Q: The target is a DUF6877 family protein from Lacticaseibacillus.

Target sequence: MSEDAKRVEEYADRLTKVANKIPIEMLEDIQKRMGDWALSGQSMGAPYIGNLVKNAERMADMAEAEK

Starting minibinder: MEEIVRFFRFLQEFFEEFEEEFSEAMRRARSLEEIKRYFERFKEEFLSYKEELVREASKEFGLSEEEVRALFKLFSPLLFAILERRIKEKEREQ

Folding the sequences together gives this model.
Amino acid sequence: MSEDAKRVEEYADRLTKVANKIPIEMLEDIQKRMGDWALSGQSMGAPYIGNLVKNAERMADMAEAEK
Amino acid sequence: MEEIVRFFRFLQEFFEEFEEEFSEAMRRARSLEEIKRYFERFKEEFLSYKEELVREASKEFGLSEEEVRALFKLFSPLLFAILERRIKEKEREQ
């Protein structure tokens, strides 16, 4: 298993855990940014994608704290 | 490089066609429960075909099955979460 594929699977697992906890606007924004990044031919295991996932996790934490 | 971009174009079109089919099912459904059942059945069918799709895409685009599987896994949660939200929005309108 490549290092890049492992990182992509990590991002996927993390995103799955928070996808239903963040605003729809953020879901659509992440989808667009990931799609644009992919179509530019860049690695989906790059730090840029990791930062998108981290921001989603931060948003989900904020939503939980407001309950 | 160009193989992975060709794959991403295919993946984008695949999801767009899926979203269009789901939107049509939502318009034709007679009840919110029918939409929810269709969505759950669709997710089950997608998962059952995933390994075949991975294998065929790997052969067609020259990418490893591991890489293709990881990419499907990365994009699928976003699609399903967005569709679930559209179901909830329709529920609120009724």

A: Every structure and outcome here is a computed prediction, with no experimental check.

Q: What does Q12M/F75I do to the binder?

A: It is predicted to be harmful, so the start remains the working design. F75, in the binder's third helix, rests against target M34 and M44, while isoleucine keeps only M34. Position 12, in the first helix, trades a faint touch on target L39 for one on G35. Losing the aromatic ring's reach may be the cost, though the mutations are not tested apart.

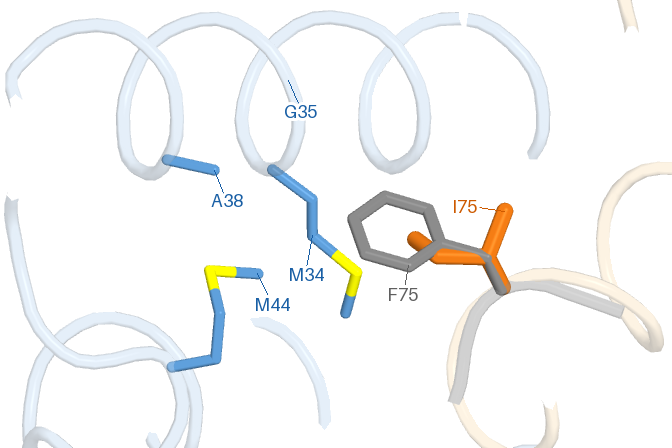
F75I is shown near target M34, G35, A38 and M44, with the old side chain gray, the new one orange and target residues blue. Here and below, any dashes link polar atoms that lie close in one sampled model; some don't hold up in repeat predictions, and the text doesn't count them.

Q: What about S64P/L71T?

A: This pair is predicted to be helpful and becomes the working design. Loop position 64 stays off the target. In the third helix, L71 leans on target M44, whereas threonine just grazes V8. Binder F75 gains target G35, but binder K73 loses A12 and its salt bridge to D13. These contacts do not explain the gain; proline might stiffen the loop.

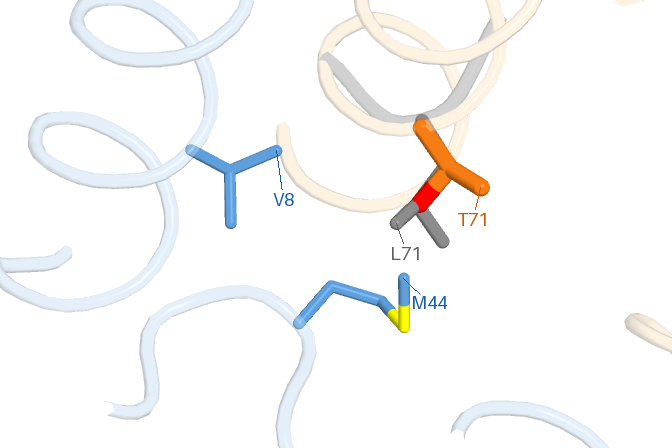
L71T is shown with target V8 and M44.

Q: How does L78N/E84H fare?

A: The prediction is that it is very harmful, and it is dropped. In the third helix, L78 sits among target L15, I30, Q31 and M34, and asparagine retains only L15. Binder A81 also loses target A19 and L27, while position 84 gives up a marginal touch on N20. A polar amide in a largely greasy site is the likely problem, even though binder K73 recovers its salt bridge.

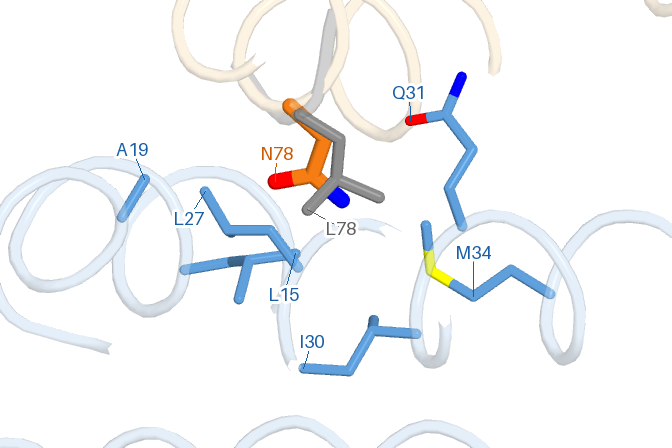
L78N is shown with target L15, A19, L27, I30, Q31 and M34.

Q: And P77L alone?

A: Predicted to be helpful, it joins the working design. Proline lies against target T16, while leucine only brushes A12 and T16. Binder K73 regains target A12 and D13, but binder L74 loses Y11 and L78 loses L15 and M34. With contacts so mixed, the benefit plausibly comes from the third helix itself, since replacing proline restores a backbone hydrogen-bond donor.

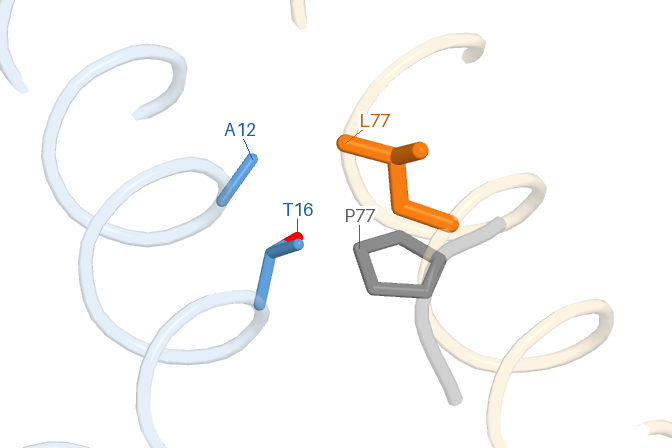
P77L is shown beside target A12 and T16.

Q: What happens with R27A/R85A?

A: It is predicted to be harmless but no better, so it is not kept. Position 27, in the first helix, is away from the target. R85, late in the third helix, hydrogen-bonds to the backbone of target A19 and I22 and touches I24; alanine keeps just I24. Binder L77 and A81 settle against target A12 and L27, perhaps compensating.

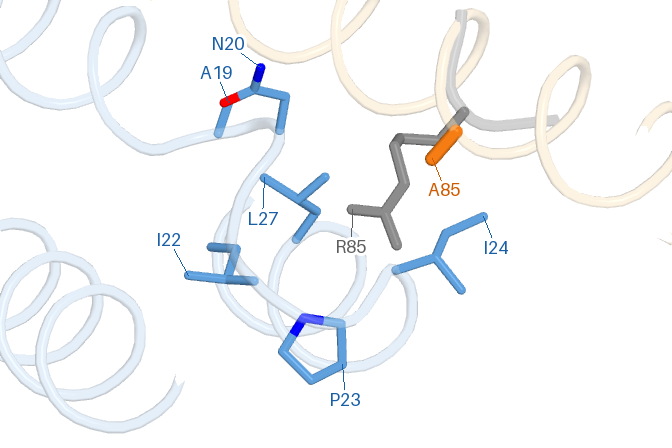
R85A is shown with target A19, N20, I22, P23, I24 and L27.

Q: What does Q12N/E66Q bring?

A: The predicted effect is neutral, and the working design stands. Either amide at position 12 skims target L39. E66, at the start of the third helix, hydrogen-bonds to the backbone of target M1 and S2. Glutamine loses those bonds yet still contacts target M1 and A5, suggesting that the charge is dispensable.

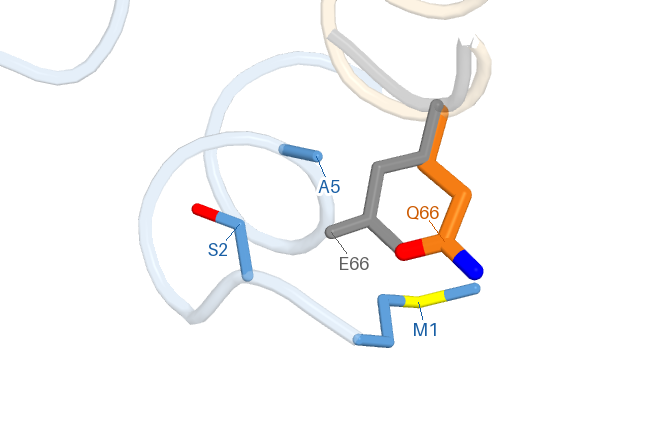
E66Q is shown with target M1, S2 and A5.

Q: How about A81I/R85M?

A: That combination is predicted to be harmful and is set aside. Isoleucine presses on target T16 and A19, where alanine lightly touches A19 and L27. Methionine lies against target I24 and L27 without arginine's backbone bonds, and binder L78 loses I30. Alanine at 85 also lacks those bonds and is tolerated, so added bulk shifting the helix seems a likelier cause.

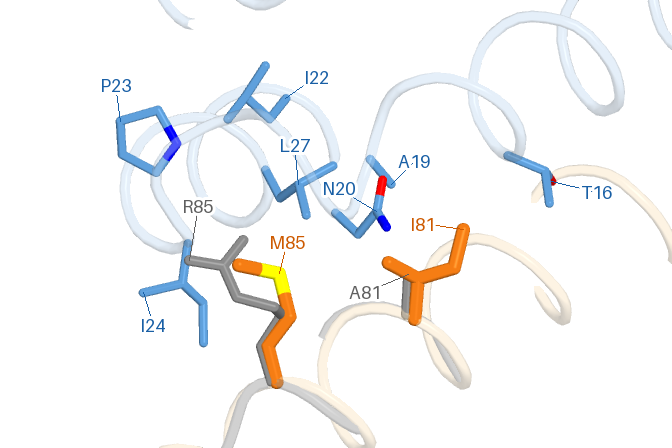
A81I and R85M are shown with target T16, A19, N20, I22, P23, I24 and L27.

Q: What comes of F8R/E60R?

A: The pair is predicted to be helpful and is carried forward. In the first helix, F8 contacts target A38 and M44. Arginine preserves both and adds hydrogen bonds to the backbone of A38 and Q42, as its long stem and polar tip allow. Binder Q12 now bonds to the backbone of target G35 and nestles against G35 and L39. Position 60, in the second helix, stays clear of the target, so R8 is the more plausible source, although E60R could contribute through charge.

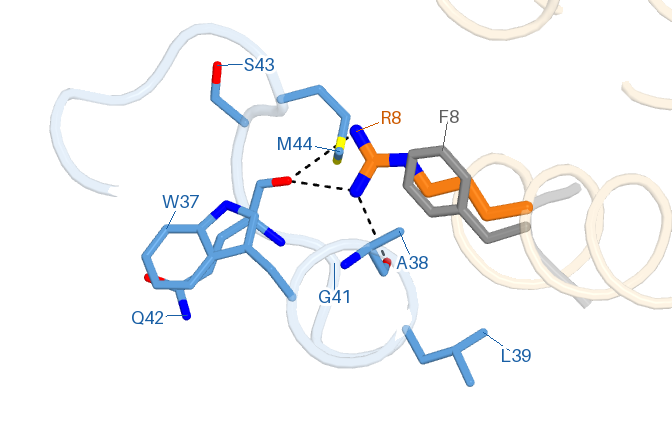
F8R is shown with target W37, A38, L39, G41, Q42, S43 and M44.

Q: What is the effect of L77Q/L78V?

A: It is predicted to be harmless, with no gain to keep. Glutamine exchanges leucine's nonpolar contact with target A12 for hydrogen bonds to the A12 backbone and T16. At 78, valine meets target Q31 and M34 instead of I30 and Q31. Position 77 apparently accepts a polar group, and 78 a smaller hydrophobic one.

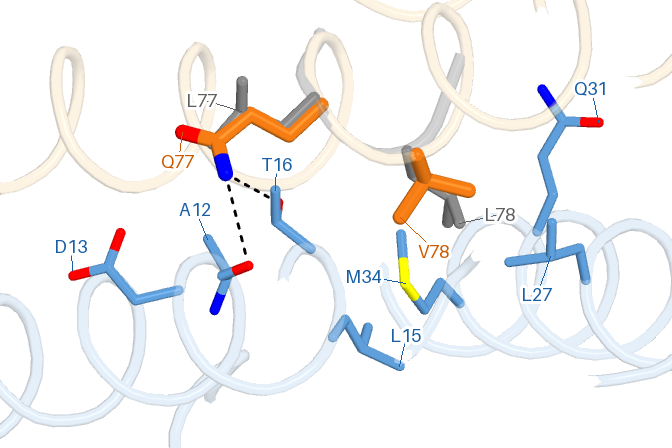
L77Q and L78V are shown with target A12, D13, L15, T16, L27, Q31 and M34.

Q: And R86K?

A: No real change is predicted, so arginine stays. Both residues form a salt bridge from the third helix to target E28, which suggests that either positive group will serve.

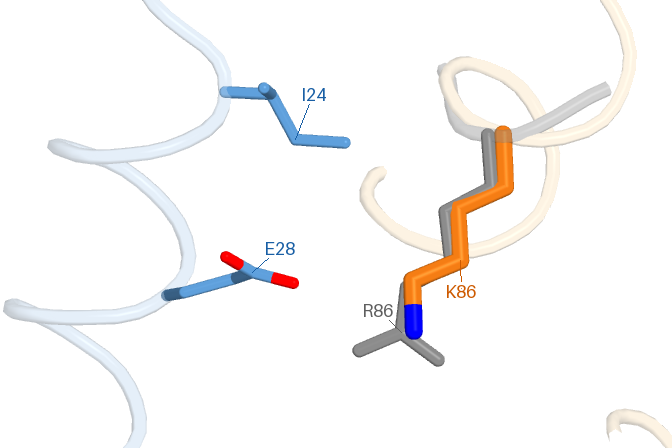
R86K is shown with target I24 and E28.

Q: How does F75M/L79V turn out?

A: It is predicted to be harmless and is not adopted. F75 spans target M34, G35, A38 and M44, whereas methionine merely grazes A38. Position 79 skims target Q31 either way. Binder E19 gains a hydrogen bond to Q31, and binder L77 and L78 pick up target L15 and M34, which may offset the missing ring.

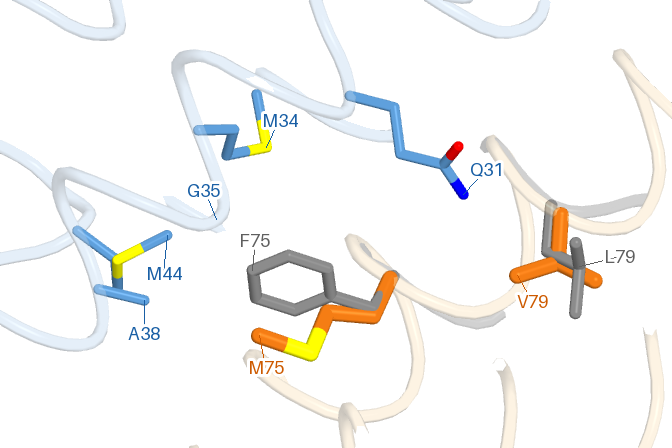
F75M and L79V are shown with target Q31, M34, G35, A38 and M44.

Q: What about R69N/R85Y?

A: This one is predicted to be harmful and is discarded. In the third helix, asparagine hydrogen-bonds to target E9, which R69 only brushes, but binder K73 loses its salt bridge to E9. Tyrosine keeps target I24 and forfeits the backbone bonds to A19 and I22. The lost charge pairing or the ring's bulk could be responsible.

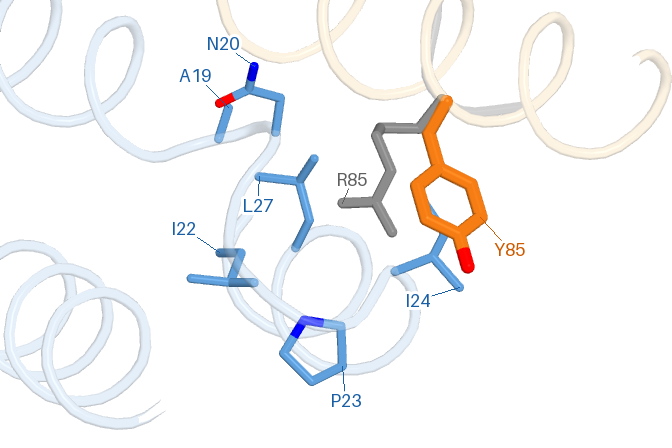
R85Y is shown with target A19, N20, I22, P23, I24 and L27.

Q: What does L78K/I82Y do?

A: It is predicted to be strongly harmful, leaving the working design unchanged. Lysine contacts target Q31 and M34 but loses I30. Tyrosine keeps I82's contacts with target L27, E28 and Q31, adding I24 and a hydrogen bond to E28. Meanwhile, binder F75 comes away from target M34, G35 and M44. A charge in the nonpolar site at 78 would fit the asparagine result, but tyrosine's size may also dislodge the helix.

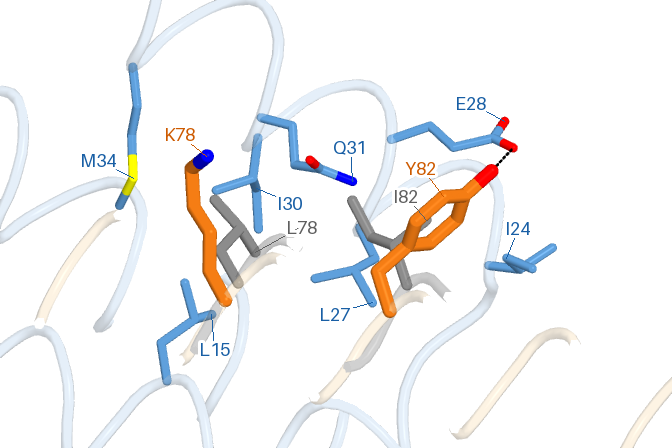
L78K and I82Y are shown with target L15, I24, L27, E28, I30, Q31 and M34.

Q: And S31T?

A: The mutation is predicted to be neutral and is left out. It makes a conservative swap in a binder loop, where neither residue engages the target.

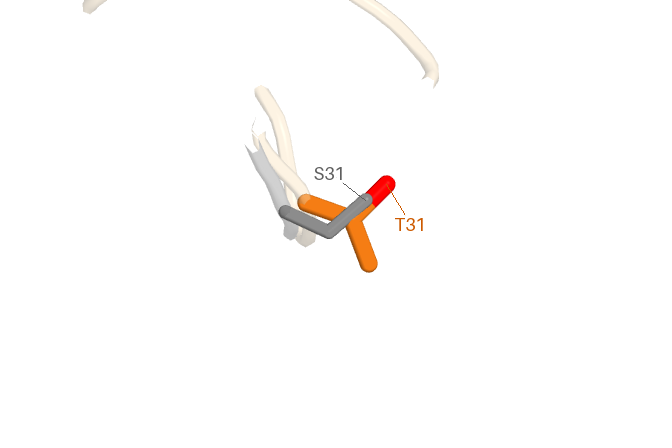
S31T is shown with no target residue near enough to draw.

Q: What does R85A do by itself?

A: It is predicted to be harmless, though no improvement, and R85 remains. The bonds to the backbone of target A19 and I22 vanish while the I24 contact survives. Binder F75 loses target G35, and binder E89 approaches the like-charged target E25. Arginine's hydrogen bonds therefore seem to add little overall.

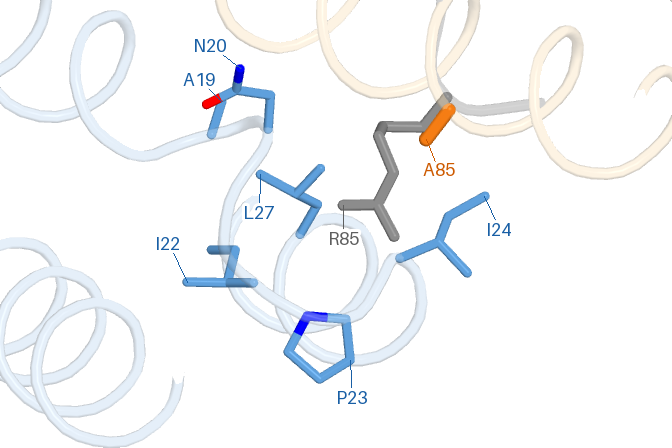
R85A is shown with target A19, N20, I22, P23, I24 and L27.

Q: How does E19T/F75M compare?

A: It is predicted to be harmful and is not retained. In the first helix, threonine loses E19's light touch on target Q31. Methionine gives up all of F75's target contacts, though binder L77 and L78 again gain L15 and M34. F75M is tolerated in the round where E19 bonds to Q31, so glutamate may cushion the loss of the ring, but E19T is not tested alone.

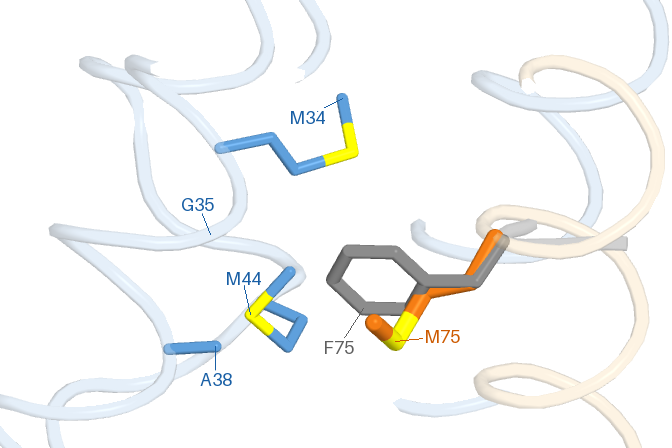
F75M is shown with target M34, G35, A38 and M44.

Q: What about M1Y/E66S?

A: A very harmful effect is predicted, and the pair is dropped. At the binder's N-terminus, tyrosine keeps methionine's contact with target G41 and adds a bond to the S40 backbone. Serine at 66 retains target M1 but loses A5 and all contact with S2, hydrogen bonds included. Since glutamine is tolerated there, length may matter more than charge, although M1Y could share the blame.

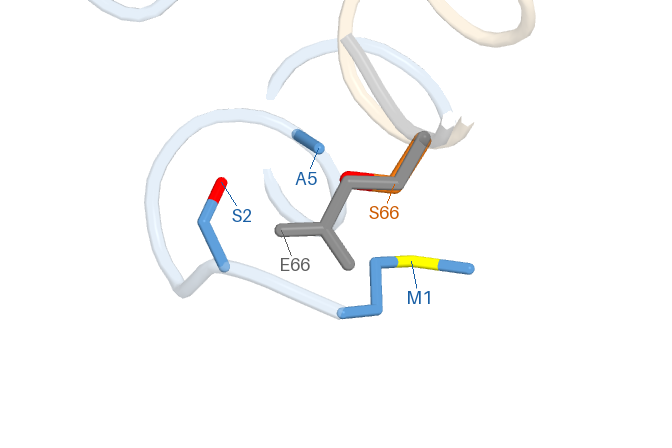
E66S is shown with target M1, S2 and A5.

Q: And R9Q?

A: It is predicted to be harmless, without a benefit, so it is not taken up. From the first helix, glutamine sits more firmly on target L39 than arginine does, while binder E67 comes near the like-charged target D4. The two effects may cancel.

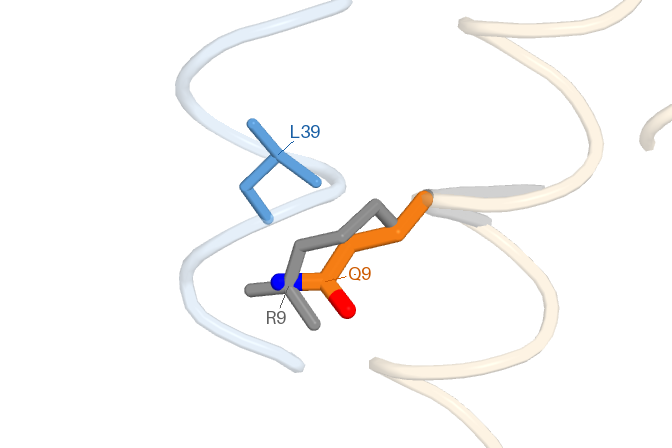
R9Q is shown beside target L39.

Q: Which design is best overall?

A: The one combining S64P/L71T, P77L and F8R/E60R. It is predicted to be far better than the start, with a confidently modelled interface.

Final sequence: MEEIVRFRRFLQEFFEEFEEEFSEAMRRARSLEEIKRYFERFKEEFLSYKEELVREASKRFGLPEEEVRATFKLFSLLLFAILERRIKEKEREQ

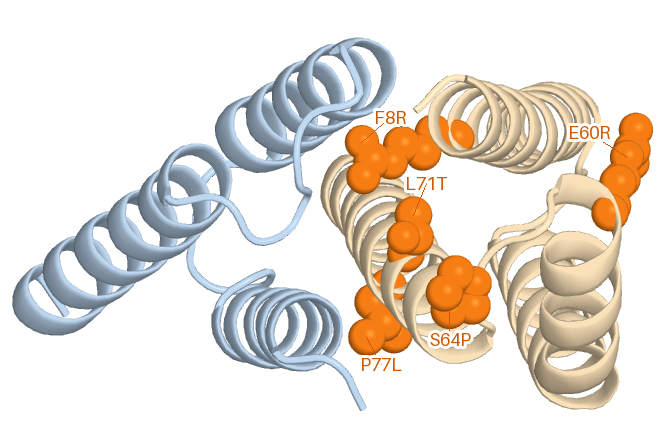
The whole final complex is shown with the target pale blue, the binder pale orange and side chains that differ from the start as orange spheres.

Q: What does this target want from a binder?

A: The predictions favor a third helix with a hydrophobic core: binder L74 against target V8, A12 and M34, F75 across M34, G35, A38 and M44, L78 against I30 and Q31, and I82 against L27, E28 and Q31. Position 78 appears to need a nonpolar side chain, leucine or valine, and phenylalanine is the most dependable choice at 75. At 77, leucine is favored over proline, with glutamine also tolerated.

Around that core, they favor long polar side chains. Binder R8 and Q12 reach the target backbone at A38, Q42 and G35, and glutamate or glutamine at 66 meets the target's N-terminus. Binder K73 pairs with target E9 and D13, and either arginine or lysine at 86 pairs with E28. The hydrogen bonds of binder R85 look optional.

They argue against asparagine or lysine at 78, extra bulk at 81 or 82, methionine or tyrosine at 85, and a short side chain at 66, though each of these warnings rests on paired mutations.